Changing the side chains of a minibinder against a bacterial HEAT repeat protein

The target, a bacterial HEAT repeat domain-containing protein: MRLKEMVMEMLQRGDSEGLEQLVLEQPSAIRYLQGRLWDAEQRVRQNAAEALGSAAATRPELGREILRRALWALNDESATNGAPVLPVIGEIGFHNPEVVAPFVGPMTSYLWDDGLRPGILRALSRIAESAPHLVTEVRAELLEIEHVEDPGEQACLDRLLAVKREGADGV

The starting minibinder, 73 residues long: MLLRLVRAEILPDKDGGLVEFHFEFRDDDDGKKRWFIRIMILYFDDGSPSIKITLYVKDKDEKKRYVYRIPLR

The predicted pose of the binder on its target:
């Protein structure tokens, strides 16, 4: 069985620990995981994002490579083509905030795109679960959001704006 | 028309990197239109740099995106 098929079978099973190990042993598996970020099945997409985020926790240089390619992809096409990389940014930040920190500011440069904004807000929410200070650092960018029609998105934005600098890190 | 550099980032790596410049300006006449120019340079492991230049215009009913990919070698 070839690497592509192994990755797909593990994603379908939800074998997150097996995927993390596979990526560490064979880094070329990353491109197959990244490809499944556009899978038709939400569970496969989420499992791929989690596997990439977990791998970044143990190999920071791998995480930075994934993040550079994600920022590149955000800038390249329609929101439909770019948005699937945003959960990966969130998961890397959750698992290894130091790796994601330099990429948070550049990610907020896309908040003007209505198609990318919901995913950016969700990624920031995920990051805030482990490193809320990275969200408070981009509060000014969040405050410049002029209009959000979707109530769920607005609620997400409101929660992000409520993140506290002092004491929030340990709570 | 006032062109403003909003963000400049250099995200280096041992064998590659990403450089981003993000500019914003507003039309002085109506003050409501926002124009963004984003210039990204991505260096790959093989030393083949690429440039992406994006002009993004947000208007009431249209978002227009122009992407140019320029090899530097």
């Amino acid at each position: 069985m070839r690497l592509k098929e192994m990755v797909m079978e593990m994603l379908q099973r939800g074998d997150s620990e097996g995927l993390e190990q596979l990526v560490l042993e064979q880094p070329s598996a990353i491109r197959y995981l990244q490809g499944r970020l556009w899978d038709a099945e939400q569970r496969v997409r989420q499992n791929a994002a989690e596997a990439l985020g977990s791998a970044a926790a143990t190999r920071p240089e791998l995480g930075r490579e994934i993040l550079r390619r994600a920022l590149w992809a955000l800038n390249d096409e329609s929101a439909t083509n770019g948005a699937p990389v945003l959960p990966v940014i969130g998961e890397i930040g959750f698992h290894n905030p130091e790796v994601v920190a330099p990429f948070v500011g550049p990610m907020t440069s896309y908040l003007w795109d209505d198609g990318l904004r919901p995913g950016i807000l969700r990624a920031l929410s995920r990051i805030a679960e482990s490193a809320p200070h990275l969200v408070t650092e981009v509060r000014a960018e969040l405050l410049e959001i002029e209009h959000v029609e979707d109530p769920g998105e607005q609620a997400c934005l409101d929660r992000l704006l409520a993140v506290k600098r002092e004491g929030a890190d340990g709570v | 028309m006032l062109l403003r550099l909003v963000r400049a980032e250099i995200l280096p790596d041992k064998d590659g990197g990403l450089v981003e410049f993000h500019f914003e300006f507003r039309d002085d006449d109506d003050g409501k239109k926002r124009w963004f120019i984003r210039i990204m340079i991505l260096y790959f492991d093989d030393g083949s740099p690429s440039i992406k230049i994006t002009l993004y215009v947000k208007d009431k009913d249209e978002k227009k995106r122009y992407v140019y990919r320029i090899p530097l070698r």

The site is a mostly helical surface with adjoining loops. It includes the target's basic R68, a largely nonpolar stretch of L71, W72, P102, F103 and P106, polar N75 and S109, aromatic Y110 and W112, and acidic D76, E77, D113 and D114. The binder lays a five-stranded sheet across it. All structures and binding effects described here are predictions, and none is measured.

Each step makes substitutions in the binder and is compared with the baseline, the best design so far.

Step 1 makes E20Q, K52R and Y56F, and the predicted result is a setback. In the baseline, E20 on strand 2 only grazes the target's P106 and S109. On strand 4, K52 hydrogen bonds to the backbone of the target's W72, and Y56 rests against its W112 and D113. The variant cannot be placed reliably, so the effects of the lost charge, larger base and missing hydroxyl remain unknown.

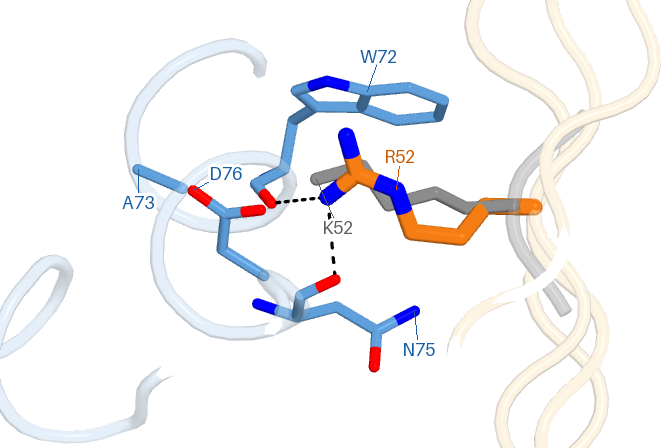
K52R beside the target's W72, N75 and D76, with the old side chain gray, the new one orange and target residues blue. Each close-up shows one of several predicted models, with close polar atoms joined by dashes; the text goes by what most predictions agree on, which may be fewer bonds.

Step 2 makes I51R and K58E, and predicted affinity turns out lower. These strand 4 residues only brush the target, I51 at W72 and K58 at W112. Such faint contacts do not explain the loss, and the variant's placement is uncertain. The starting design remains the baseline.

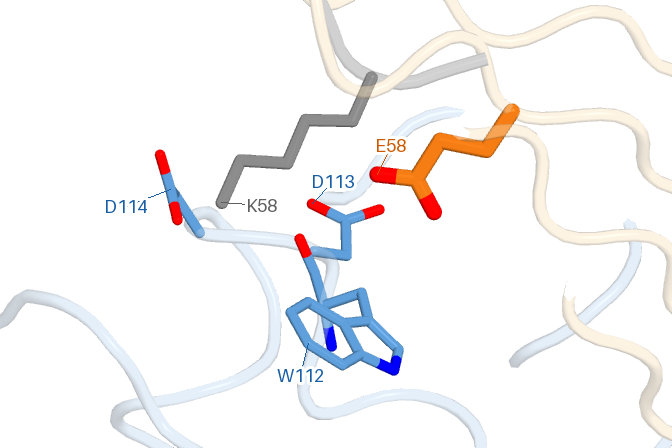
K58E, laid onto the earlier pose, near the target's W112, D113 and D114.

Step 3 makes L11Y and R65K, with a favorable effect on predicted binding. On strand 1, tyrosine keeps the leucine's contacts with the target's P102 and F103, and its larger ring also reaches R68 and L71. On strand 5, lysine preserves the arginine's salt bridge to the target's D113, while the backbone hydrogen bond moves from E77 to D76. Broader packing or a better fit to the acidic loops could be responsible. Both substitutions enter the baseline.

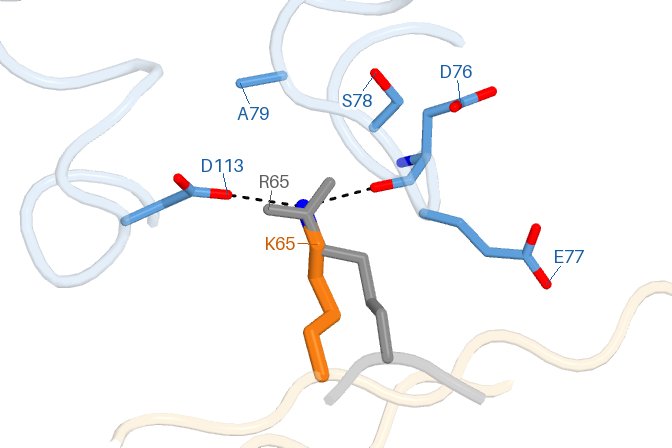
R65K among the target's D76, E77 and D113.

In step 4, with R34A, Y56L and V67A, predicted binding suffers. R34 on strand 3 hardly meets the target's W112, but Y56 lies against W112 and D113, and V67 on strand 5 against D76 and E77. All the replacements are smaller, so lost surface is a plausible cause, though no dependable pose confirms it.

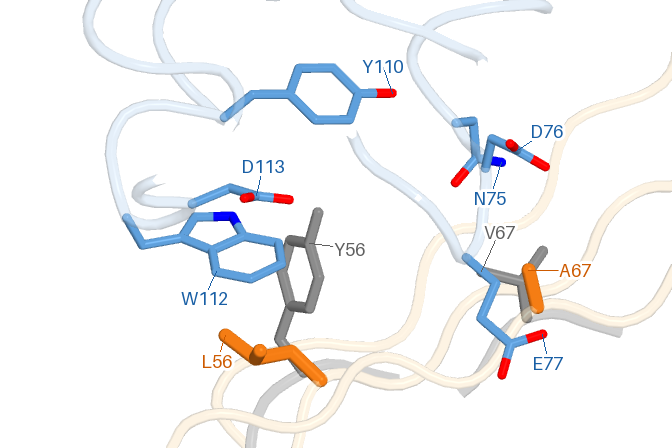
V67A and Y56L near the target's D76, E77, W112 and D113.

Step 5, with R34W, K63W and K65N, amounts to a predicted setback. W34 finds no lasting contact. On strand 5, W63 still touches the target's W112 but gives up the lysine's backbone hydrogen bond there and its salt bridge to D114. N65 keeps the bond to the target's D76 backbone but loses the salt bridge to D113. Removing these partners from an acidic loop may account for the decline.

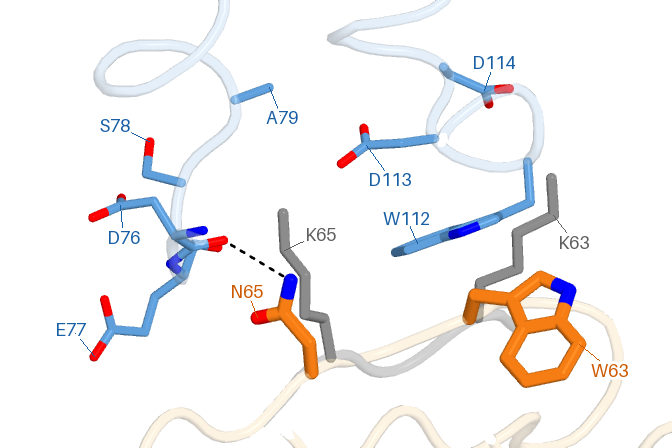
K65N and K63W beside the target's D76, E77, W112, D113 and D114.

After E20H and H22F in step 6, predicted affinity is higher. Both strand 2 positions go from glancing contact to real packing, H20 against the target's P106 and F22 against S109. Flat rings probably cover this patch of small side chains well, although their shares of the gain cannot be separated. Both are kept.

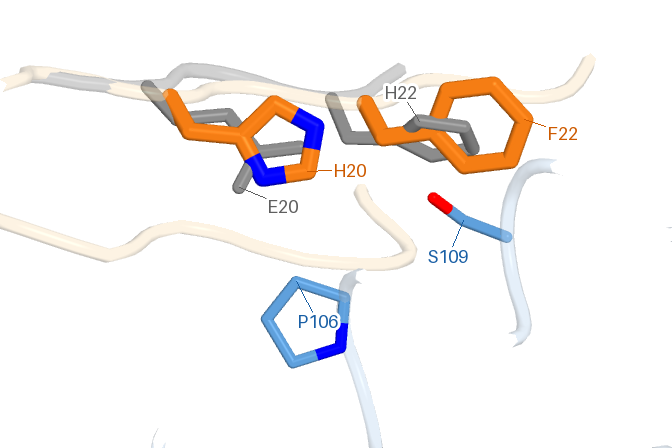
E20H and H22F over the target's P106 and S109.

Step 7 brings I37V, K52M and K63Q, and the modelled effect on binding is favorable. Position 37 on strand 3 makes no sustained contact either way. M52 gives up the lysine's backbone hydrogen bonds but still lies against the target's W72 and N75, and a flexible nonpolar chain may suit that tryptophan. Q63 trades its W112 contacts and D114 salt bridge for hydrogen bonds to the target's D113 and the backbone of D114, so a neutral polar group can also serve this loop. Elsewhere, the binder's R4 pairs with the target's E144, and its D15 with R64. The whole set joins the baseline.

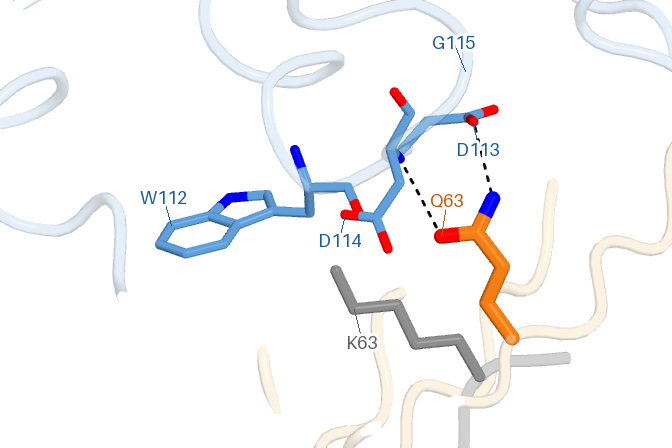
K63Q beside the target's W112, D113 and D114.

With Y43F alone in step 8, predicted binding improves. This strand 3 residue hydrogen bonds to the target's R68 through its backbone, both before and after, so its own contacts do not explain the gain. Removing the hydroxyl may help indirectly, since the binder's R38 now presses against the target's S109, M40 against Y110 and K65 against D113. F43 is carried forward.

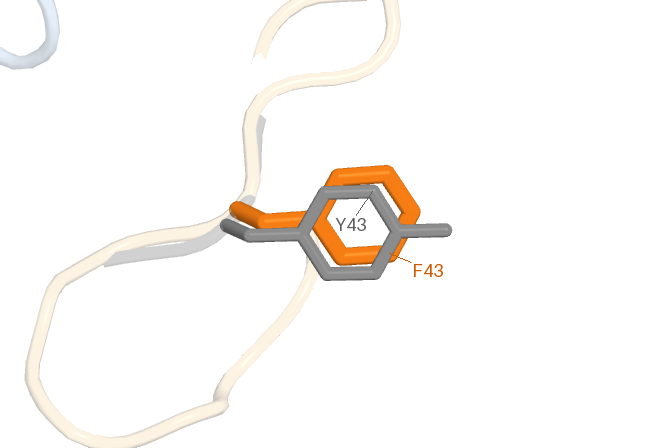
Y43F, with no target residue close enough to be drawn.

For step 9, with L42E, D45N and M52H, the prediction is a large setback. L42 on strand 3 nestles among the target's R68, L71 and W72, where a carboxylate could be costly to bury. H52 puts a rigid polar ring where methionine meets the target's W72 and N75. N45 removes a loop charge close to the target's like-charged E65, which might otherwise seem helpful. With no trustworthy pose, the cause stays open.

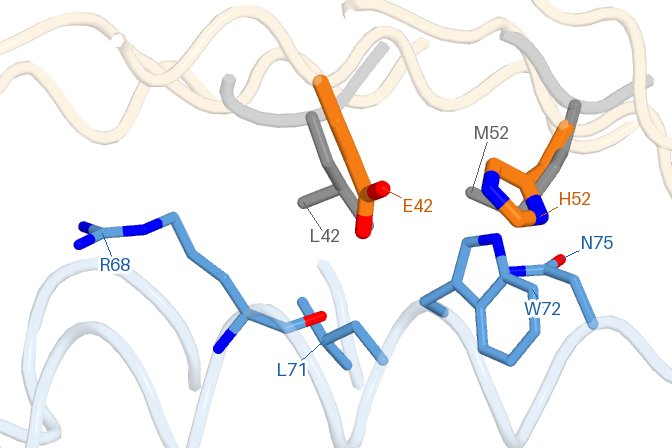
L42E and M52H, laid onto the earlier pose, near the target's R68, L71, W72 and N75.

Following D15K and R38N in step 10, predicted affinity is much lower. D15, in a binder loop, forms salt bridges with the target's R64 and R68, whereas lysine brings a like charge and only skims E61 and R68. R38 on strand 3 hydrogen bonds to the target's N75 and S109 and lies against S109 and Y110. The shorter asparagine manages only a hydrogen bond to Y110. Either loss could matter.

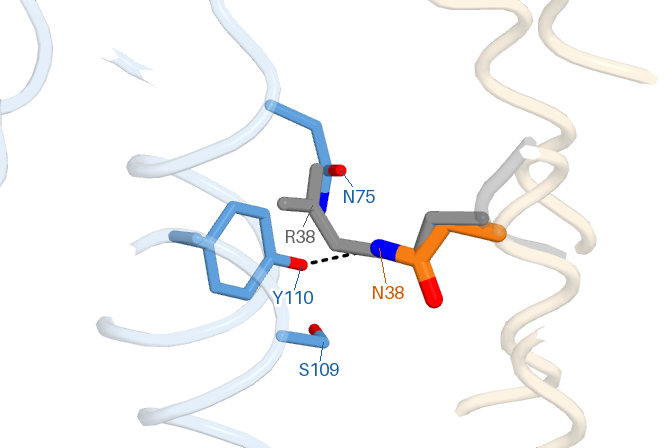
R38N near the target's N75, S109 and Y110.

Step 11, R7I with Y11D, is strongly unfavorable for predicted binding. On strand 1, R7 hydrogen bonds to the target's G105 backbone and pairs with E141, while Y11 leans on P102. Neither replacement holds a steady contact. Isoleucine cannot make those polar interactions and aspartate offers little nonpolar surface, so this edge of the sheet probably loses its grip.

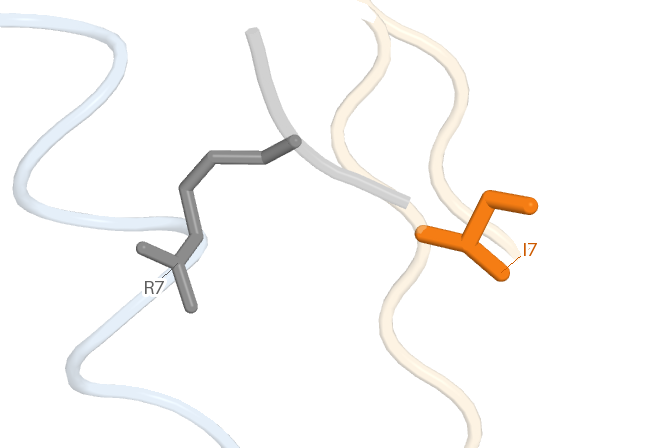
R7I, with the old binder laid onto the new pose and no target residue close enough to be drawn.

When step 12 makes R38N alone, predicted binding suffers greatly. Asparagine hydrogen bonds to the target's S109 and Y110, but the arginine's packing and its bonds to N75 and the S109 backbone are gone. This substitution is enough for a large loss. Arginine's value probably lies in combining a long stem that packs with a tip that bridges separate parts of the target.

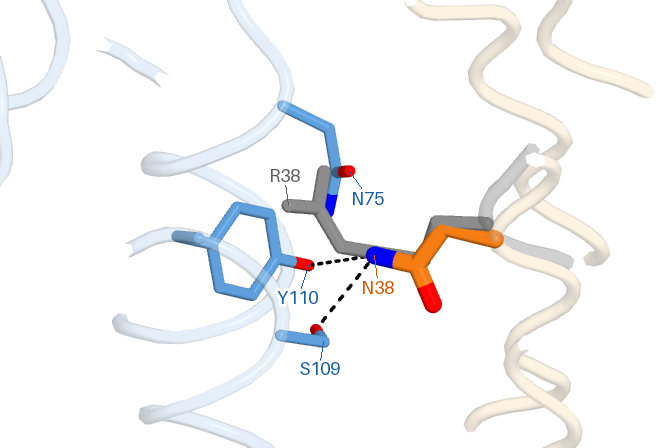
R38N on its own, beside the target's N75, S109 and Y110.

Step 13 combines R38N, M40L and Y66K, and the predicted outcome is a large setback. N38 bonds as in step 12. On strand 3, L40 retains the methionine's contact with the target's L71 but no longer reaches Y110. On strand 5, K66 turns a faint touch on the target's E77 into a salt bridge, which apparently cannot make up for the losses.

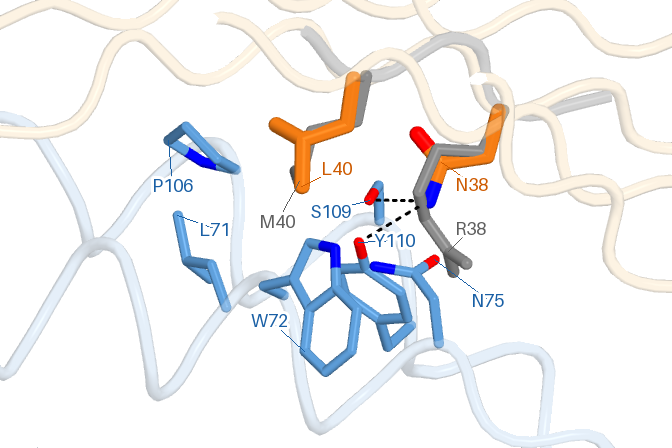
R38N and M40L near the target's L71, N75, S109 and Y110.

With L18F and R38N in step 14, predicted affinity comes out lower. On strand 2, F18 keeps the leucine's contacts with the target's F103 and P106 and exchanges L71 for P102. N38 now hydrogen bonds to the target's N75 and Y110, still without the arginine's packing. The drop is milder than with R38N alone, so phenylalanine may compensate in part, but the baseline stands.

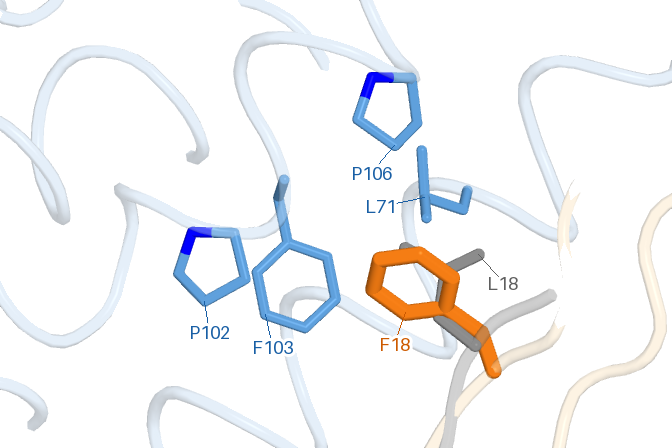
L18F among the target's L71, P102, F103 and P106.

Step 15 introduces E9K, L42F and V67A, to unfavorable effect on modelled binding. K9 on strand 1 loses the glutamate's contact with the target's P106. A67 keeps its backbone hydrogen bond to the target's E77 but loses the valine's packing along N75, D76 and E77. F42 meets the same target residues as leucine, R68, L71 and W72. The lost packing is a plausible cause, though the larger ring cannot be ruled out.

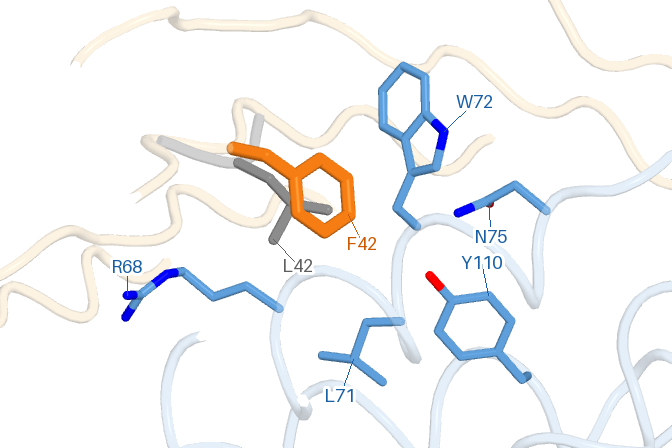
L42F against the target's R68, L71 and W72.

As for R38F, L42I and Q63K in step 16, predicted binding suffers badly. F38 lies against the target's S109, Y110 and W112 but cannot form the arginine's hydrogen bonds. I42 loses the target's L71, and K63 replaces the glutamine's hydrogen bonds with a salt bridge to D114. Together with R38N, this suggests that position 38 needs both packing and polar bonding, although F38 is not tested alone.

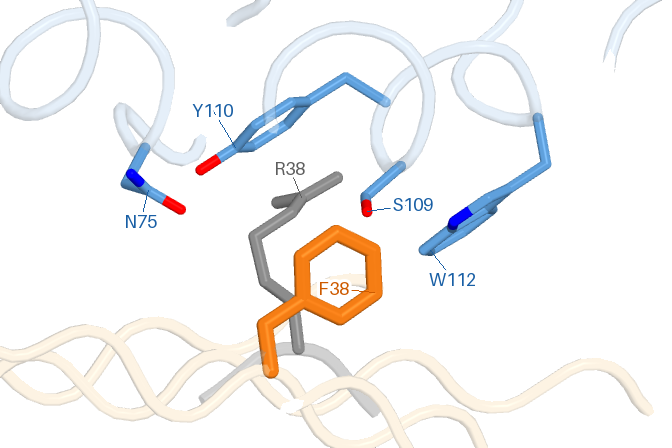
R38F near the target's N75, S109, Y110 and W112.

Step 17 makes D15N alone, a setback in the prediction. Asparagine is about the size of aspartate but uncharged. The salt bridges to the target's R64 and R68 disappear, as does the loop's backbone bond to R68, leaving only light contact with E61 and R68. Negative charge appears to be what holds this loop, consistent with D15K in step 10.

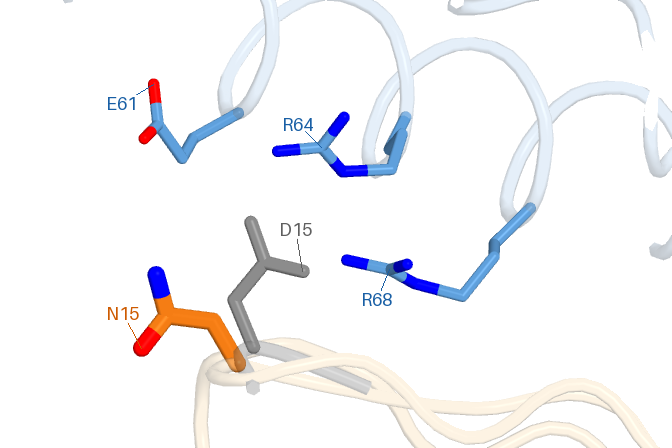
D15N near the target's E61, R64 and R68.

The best design is the baseline from step 8, carrying L11Y, E20H, H22F, I37V, Y43F, K52M, K63Q and R65K. It is predicted to bind far better than the start, with a confidently modelled interface.

Its sequence: MLLRLVRAEIYPDKDGGLVHFFFEFRDDDDGKKRWFVRIMILFFDDGSPSIMITLYVKDKDEQKKYVYRIPLR

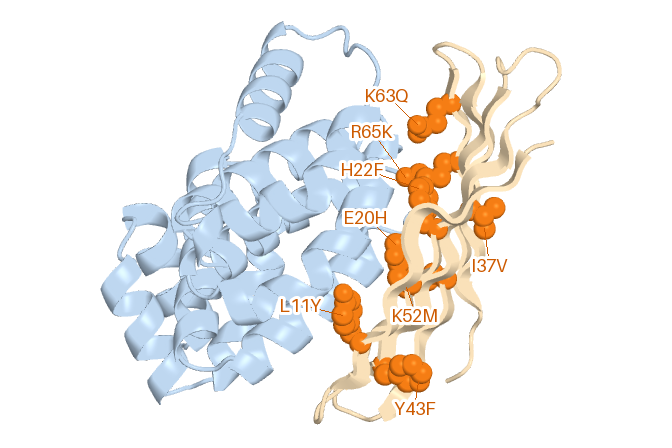
The final complex, with the target pale blue, the binder pale orange and side chains that differ from the start as orange spheres.

Against this target, the predictions most clearly favor arginine at binder position 38, bridging the target's N75, S109 and Y110, and aspartate at 15, facing its R64 and R68. Single substitutions support both, and also favor phenylalanine over tyrosine at 43, for reasons the contacts leave unclear.

The other preferences are inferred from contacts and combined substitutions. The predictions favor nonpolar binder residues at 18, 40, 42 and 52 over the target's L71 and W72, and rings at 11, 20 and 22 along its P102, P106 and S109. They favor keeping the binder's R7 near the target's E141, and lining the acidic loops with the binder's Y56, Q63, K65 and V67. They disfavor shortening R38 or removing its polar tip, neutralizing or reversing D15 and, less certainly, putting acids at 11 or 42 or trimming side chains that already pack against the target.